# A minibinder against the helices of intermediate filament C protein

The starting design is an 83-residue minibinder that lays its first and third helices against intermediate filament C protein from *Pseudoleptotrichia goodfellowii*.

Target: MGFKKNKIYLMRKNMDIKETIKNKINVLEKEKQELAESDIWIEQALKLALAIEIKIDILKELLEEIEEDNR

Starting binder: MEERVQFLRSFFDKLREYARSRKPSPASRPVYEEFFRDIDRIERELEALVRSGEITEEDLQRLGREVMAVFERFAERRRAADA

The two are predicted to dock like this:
Amino acid sequence: MGFKKNKIYLMRKNMDIKETIKNKINVLEKEKQELAESDIWIEQALKLALAIEIKIDILKELLEEIEEDNR
Amino acid sequence: MEERVQFLRSFFDKLREYARSRKPSPASRPVYEEFFRDIDRIERELEALVRSGEITEEDLQRLGREVMAVFERFAERRRAADA
């Protein structure tokens, strides 16, 4: 009884965390597209593009680790 | 001018460090190789303009846009190849 409820709670919490990570990735992809369309200083655009790409890499790696643990 | 040239020089190195920190798959390896070649090409173009003594603000903007385009293609193609 207690083990089933704990497992359901943990599964829901894991799904919430994965959804949060996916949403953060989606926001970063939108920022990247907006950056490509912007007319800001090229030096700043380059810095931001690299930072965004690094953030996406980190979040995707984290998501893969979480998904691997759920298997 | 000198600060902007130095920014691009250091940024080429940052991009190389970033790409080296990734783990290409067999499918994405050619995309990484193309990226390194593109960075080297833009760097040679910058240094040739610096040596000529004729580098302009328009040259820096153009080279920066080339770097941006190369990086955007790298990011897109890398992920598509690994998908």
């Amino acid at each position: 009884m207690g083990f089933k409820k704990n497992k359901i709670y943990l599964m829901r919490k894991n799904m919430d965390i994965k959804e949060t990570i996916k949403n953060k990735i989606n926001v970063l992809e939108k920022e990247k597209q907006e950056l490509a369309e912007s007319d800001i200083w090229i030096e700043q655009a380059l810095k931001l593009a690299l930072a965004i790409e690094i953030k996406i890499d980190i979040l995707k790696e984290l998501l893969e680790e979480i998904e691997e643990d759920n298997r | 001018m000198e600060e902007r040239v130095q920014f691009l020089r250091s940024f080429f190195d940052k991009l190389r460090e970033y790409a080296r920190s990734r783990k290409p798959s067999p499918a994405s390896r050619p995309v990484y190789e193309e990226f390194f070649r593109d960075i080297d090409r833009i760097e040679r173009e910058l240094e040739a303009l610096v040596r000529s003594g004729e580098i302009t603000e328009e040259d820096l903007q153009r080279l920066g846009r080339e770097v941006m385009a190369v990086f955007e293609r790298f990011a897109e193609r890398r992920r598509a190849a690994d998908a």

The binder's Phe7, Phe11, Val67, Met68 and Phe71 cover a nonpolar strip formed by the target's Ala45, Leu46, Ala49 and Leu50. Farther along, binder residues Tyr18, Arg22, Arg78 and Arg79 meet the target's acidic Glu53, Asp57 and Glu61. Every structure and outcome here is computed, with no experiment behind it. Each swap changes a binder residue, and each mutant is compared with the working design, the best one so far.

## The aromatic side chains

First up is F11A, which is predicted to bind more loosely than the starting design. Phe11 rests against the target's Leu46 and Leu50, whereas alanine only grazes Leu46. The shorter side chain probably leaves this greasy surface poorly covered.

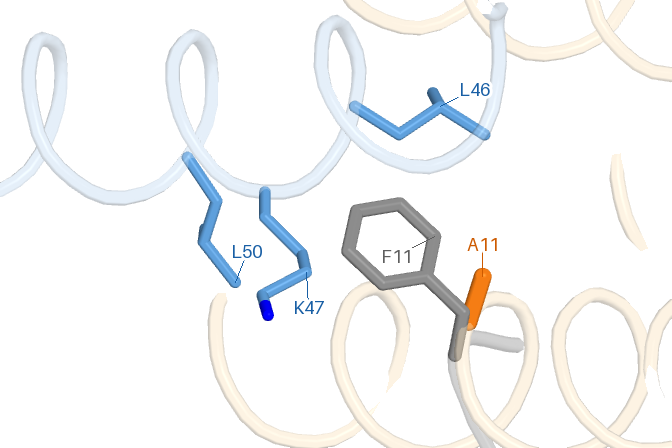
F11A near the target's Leu46, Lys47 and Leu50, with the old side chain gray, the new one orange and target residues blue. Throughout, dashed lines are the polar contacts of just the one model drawn; some don't hold up in repeat predictions, and the text doesn't count them.

If R4Q+F11L+R65E+F71H is introduced, predicted binding weakens sharply. The model cannot place this mutant reliably, so its new contacts are unknown. It gives up Arg4's salt bridge to the target's Glu43 and alters both phenylalanines touching Leu50, but no single swap can be blamed.

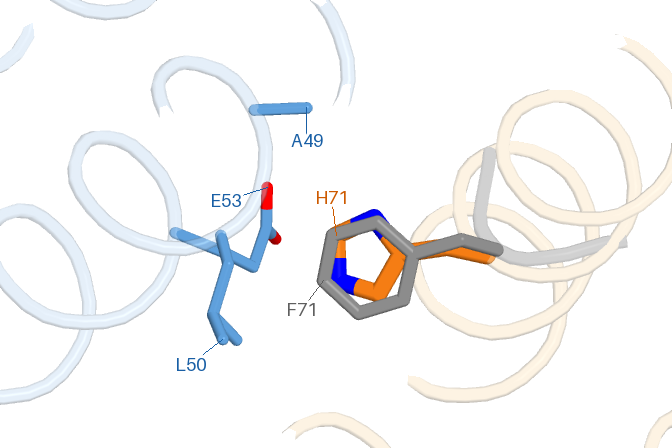
F71H laid onto the earlier design's pose, beside the target's Ala49, Leu50 and Glu53.

Consider F71W, which makes modelled binding far worse, again without a trustworthy pose. Phe71 sits against the target's Ala49, Leu50 and Glu53. Tryptophan is also aromatic, but its larger double ring may not fit there.

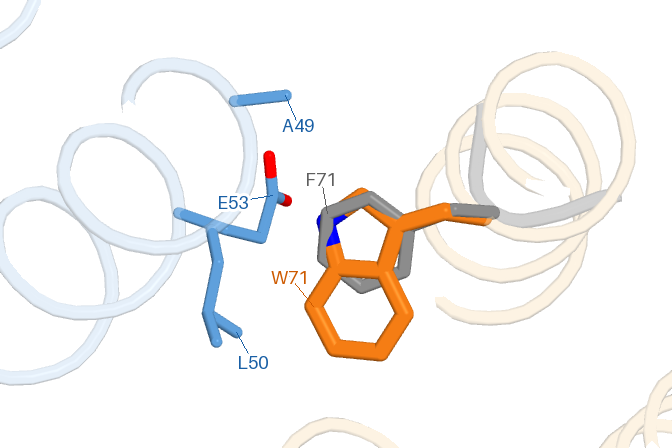
F71W laid onto the earlier design's pose, beside the target's Ala49, Leu50 and Glu53.

Next comes F7L+Y18E+Q61D+R78L, predicted to be much looser, with its placement uncertain. Tyr18 normally lies along the target's Leu50, Glu53 and Ile54 and hydrogen-bonds to Asp57, while Arg78 pairs with Glu53 and Asp57. Adding a negative charge and removing a positive one near these acids is a plausible problem, though the other swaps may contribute.

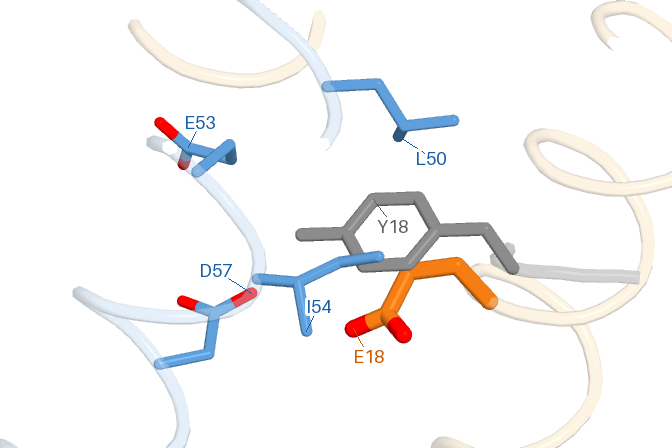
Y18E with the target's Leu50, Glu53, Ile54 and Asp57.

## Around the target's Glu43 and Leu46

If L60I goes in, binding is expected to improve. Leu60 has no consistent contact with the target, and isoleucine merely brushes Glu43, so the contacts do not explain the gain. L60I joins the working design.

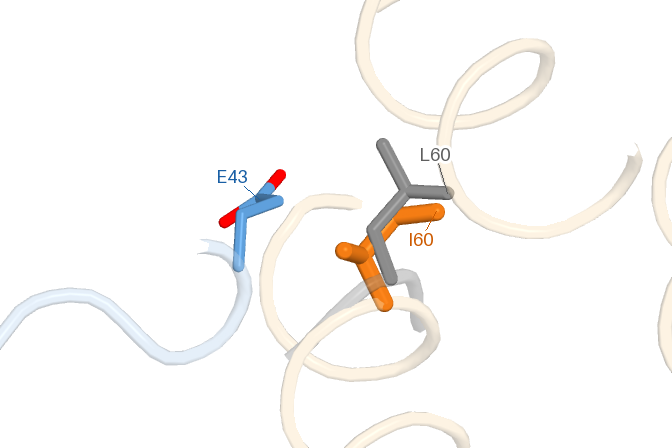
L60I beside the target's Glu43.

Consider F11A on this new background, where it lowers predicted binding. Alanine now keeps no lasting contact with the target, abandoning both Leu46 and Leu50. Seeing the loss on both backgrounds strengthens the case for a large nonpolar side chain here.

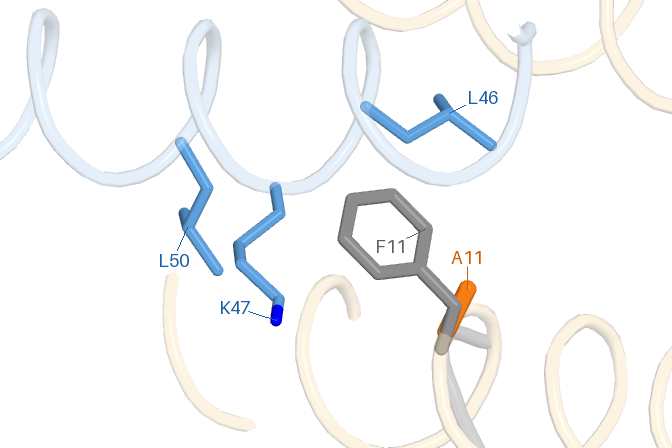
F11A with the target's Leu46, Lys47 and Leu50.

## The acidic patch and neighboring positions

R4M+V67T+F71L+R79Y is predicted to be looser than the working design. Thr67 and Leu71 keep their predecessors' target partners. Met4, however, loses the salt bridge to Glu43 and the contact with Trp41, and Tyr79 trades salt bridges to Glu53 and Asp57 for a hydrogen bond to Asp57. Lost charge pairing could matter, as could a poorer fit at position 71.

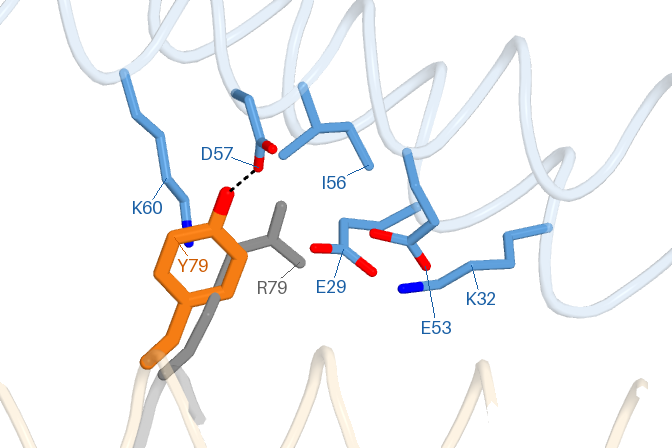
R79Y among the target's Glu29, Lys32, Glu53, Ile56, Asp57 and Lys60.

With R4K+Y18R+A75M+R78K, expected binding falls steeply and no dependable pose emerges. The lysines preserve charge, but Tyr18 loses its ring and the small Ala75, next to the target's Glu53, becomes bulky. Extra positive charge near the acids is evidently not enough to offset the combined changes.

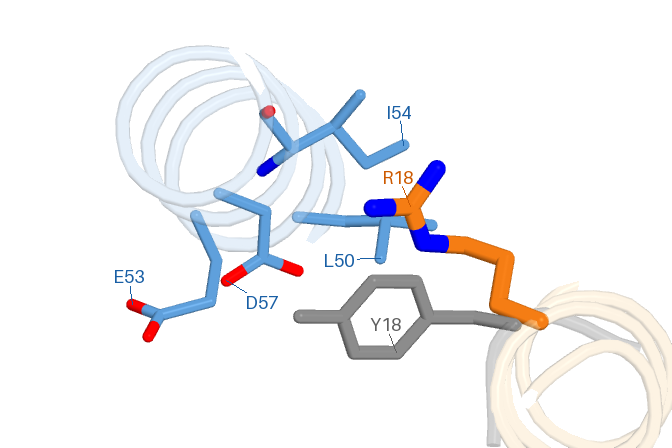
Y18R laid onto the earlier design's pose, with the target's Leu50, Glu53, Ile54 and Asp57.

Take V67A, which leaves predicted binding about the same. Valine's contact with the target's Leu46 fades to a light touch, while the binder's Met68 picks up Leu35. Valine's bulk seems dispensable, although the working design keeps it. Arg78's bridge to Glu53 also disappears, suggesting that this particular pairing is not essential.

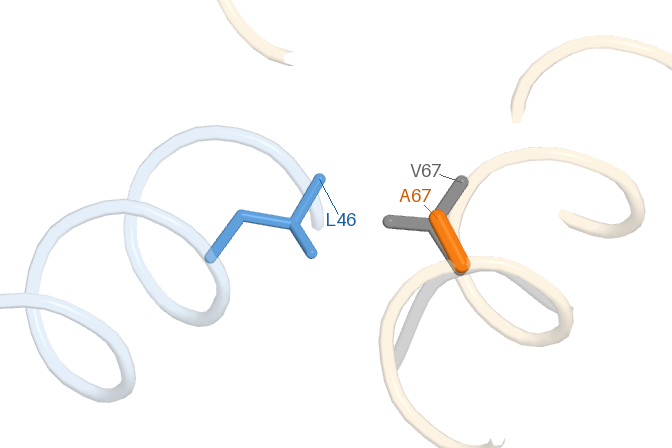
V67A next to the target's Leu46.

F11A+R22K+R78A+R79E comes out far looser in the prediction. Ala11 again only skims the target's Leu46. Lys22 keeps the salt bridge to Asp57 but loses Glu61, Ala78 falls out of contact, and Glu79 pairs with Lys60 instead of Glu53 and Asp57. The drop exceeds that of F11A alone, so stripping charge partners from the acidic patch probably adds to the damage.

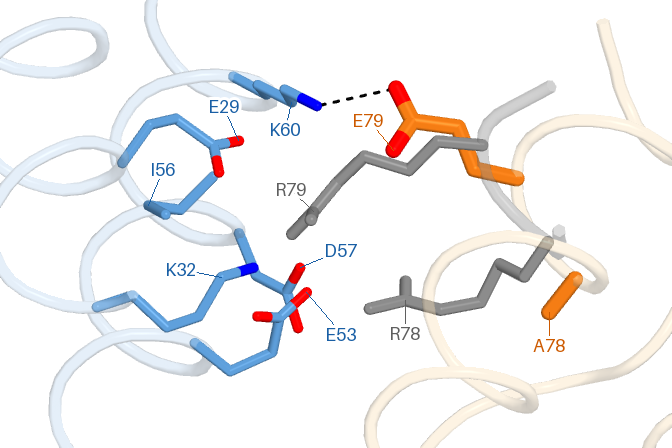
R79E+R78A with the target's Glu29, Lys32, Glu53, Ile56, Asp57 and Lys60.

If the binder takes R4N+F11T+V67Y+R79W, computed binding weakens greatly and the pose becomes unreliable. Phe11 shrinks, two arginines that pair with target acids vanish, and a large ring replaces the valine beside the target's Leu46. Any of these could contribute.

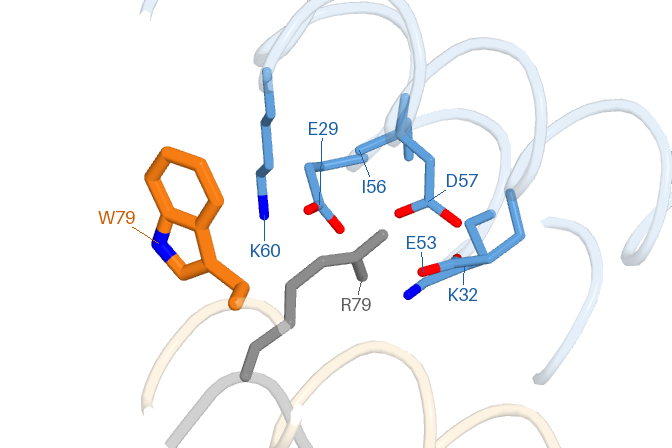
R79W among the target's Glu29, Lys32, Glu53, Ile56, Asp57 and Lys60.

## The rim by the target's Ile42 and Lys32

Consider R65K, which is predicted to leave binding essentially unchanged. Arginine and lysine carry the same charge, and both just brush the target's Ile42. The working design retains Arg65.

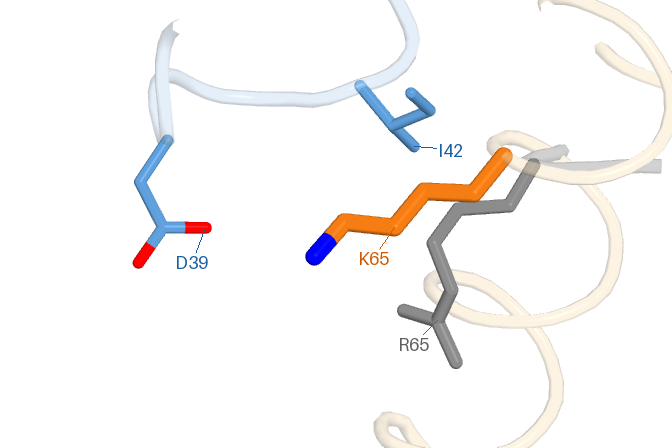
R65K near the target's Asp39 and Ile42.

K14G+Q61N+E72L+R79Q is predicted to bind more tightly than the working design. Gly14 gives up a faint contact with the target's Leu50, and Asn61 touches Ile42 more lightly than glutamine does. Where Glu72 only grazes Ala36, Leu72 settles against Lys32, whose long side chain offers nonpolar surface.

Arg79 has a mixed environment: it pairs with the target's Glu53 and Asp57 but sits close to the positive Lys32 and Lys60. Neutral Gln79 sheds both attraction and repulsion, while Arg22 and Arg78 still serve the acids. That trade and the new leucine contact may both help, but neither is tested alone. All four swaps enter the working design.

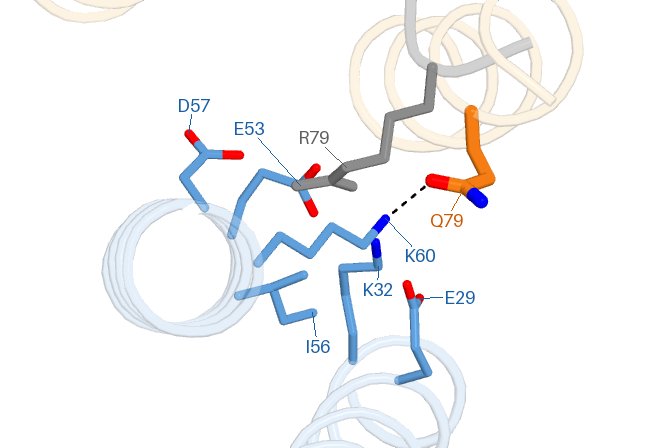
R79Q among the target's Glu29, Lys32, Glu53, Ile56, Asp57 and Lys60.

## Along the nonpolar strip

If F7Q is introduced, predicted binding stays about level. Phe7 touches the target's Glu43, Leu46 and Lys47, while glutamine keeps only Glu43, against which the binder's Arg4 now also rests. This end of the strip appears to tolerate a polar residue, but the swap is not carried forward.

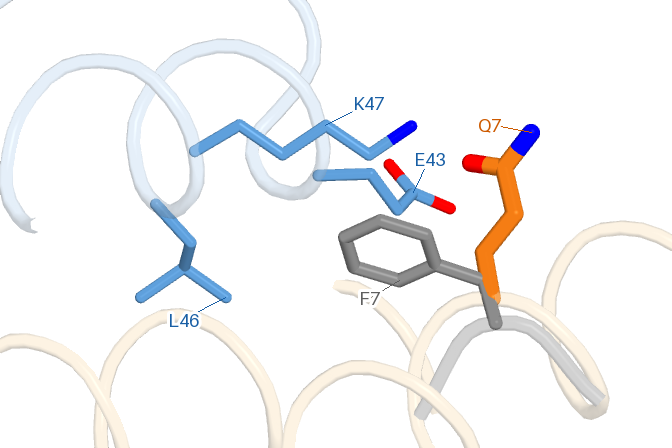
F7Q with the target's Glu43, Leu46 and Lys47.

Now take M68L, which makes little difference to modelled binding. Methionine covers the target's Ala45, Leu46 and Ala49, whereas leucine covers Ile42 and Leu46. One nonpolar footprint seems to substitute for another, and Met68 stays.

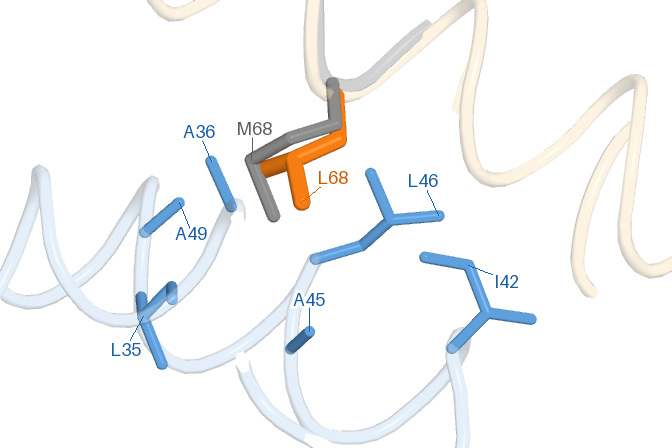
M68L with the target's Leu35, Ala36, Ile42, Ala45, Leu46 and Ala49.

F71Y is predicted to be far looser than the working design. Tyrosine gains hydrogen bonds to the target's Glu53 and the backbone of Ala49, but loses phenylalanine's contact with Leu50. The hydroxyl probably pulls or pushes the ring out of a snug nonpolar seat, at a cost the new bonds do not repay. Phe71 remains.

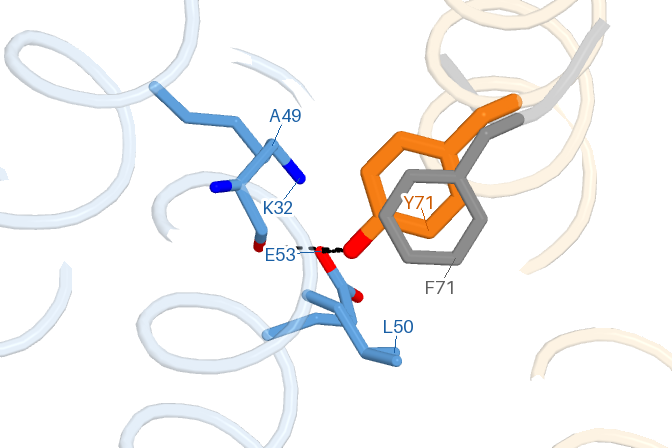
F71Y with the target's Lys32, Ala49, Leu50 and Glu53.

## The whole interface

The best design overall carries K14G+L60I+Q61N+E72L+R79Q. Its interface is modelled confidently, and it is predicted to bind far better than the start.

Final binder: MEERVQFLRSFFDGLREYARSRKPSPASRPVYEEFFRDIDRIERELEALVRSGEITEEDINRLGREVMAVFLRFAERRQAADA

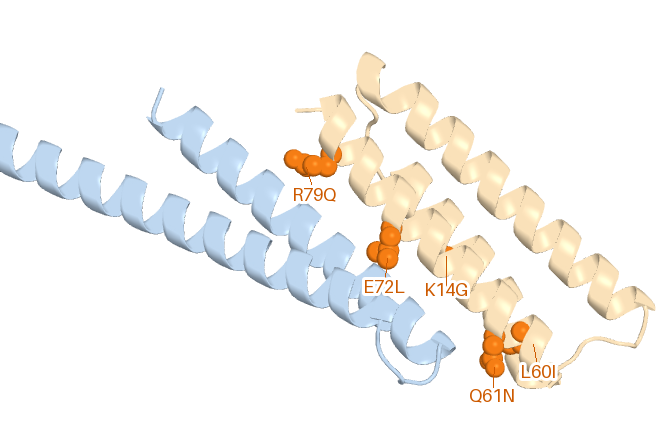
The final complex, with the target pale blue, the binder pale orange and side chains that differ from the start as orange spheres.

The predictions favor nonpolar cover over the target's Leu46, Ala49 and Leu50. The clearest evidence is for the binder's Phe11 and Phe71: avoid shrinking the first to alanine, and avoid enlarging the second or adding a hydroxyl to it. Leu15 and Met68 add to that cover, with leucine also acceptable at 68. Positions 7, 65 and 67 each tolerate the single swap tried there.

Around that core, the predictions favor keeping Tyr18 along the target's helix, Arg22 and Arg78 facing the Glu53, Asp57 and Glu61 patch, and Arg4 facing Glu43, though these positions change only in combined mutants. They favor isoleucine over leucine at 60, for unclear reasons. Near the target's Lys32 and Lys60, the preferred combination includes a nonpolar Leu72 and a neutral Gln79, suggesting that this rim is best met without positive charge.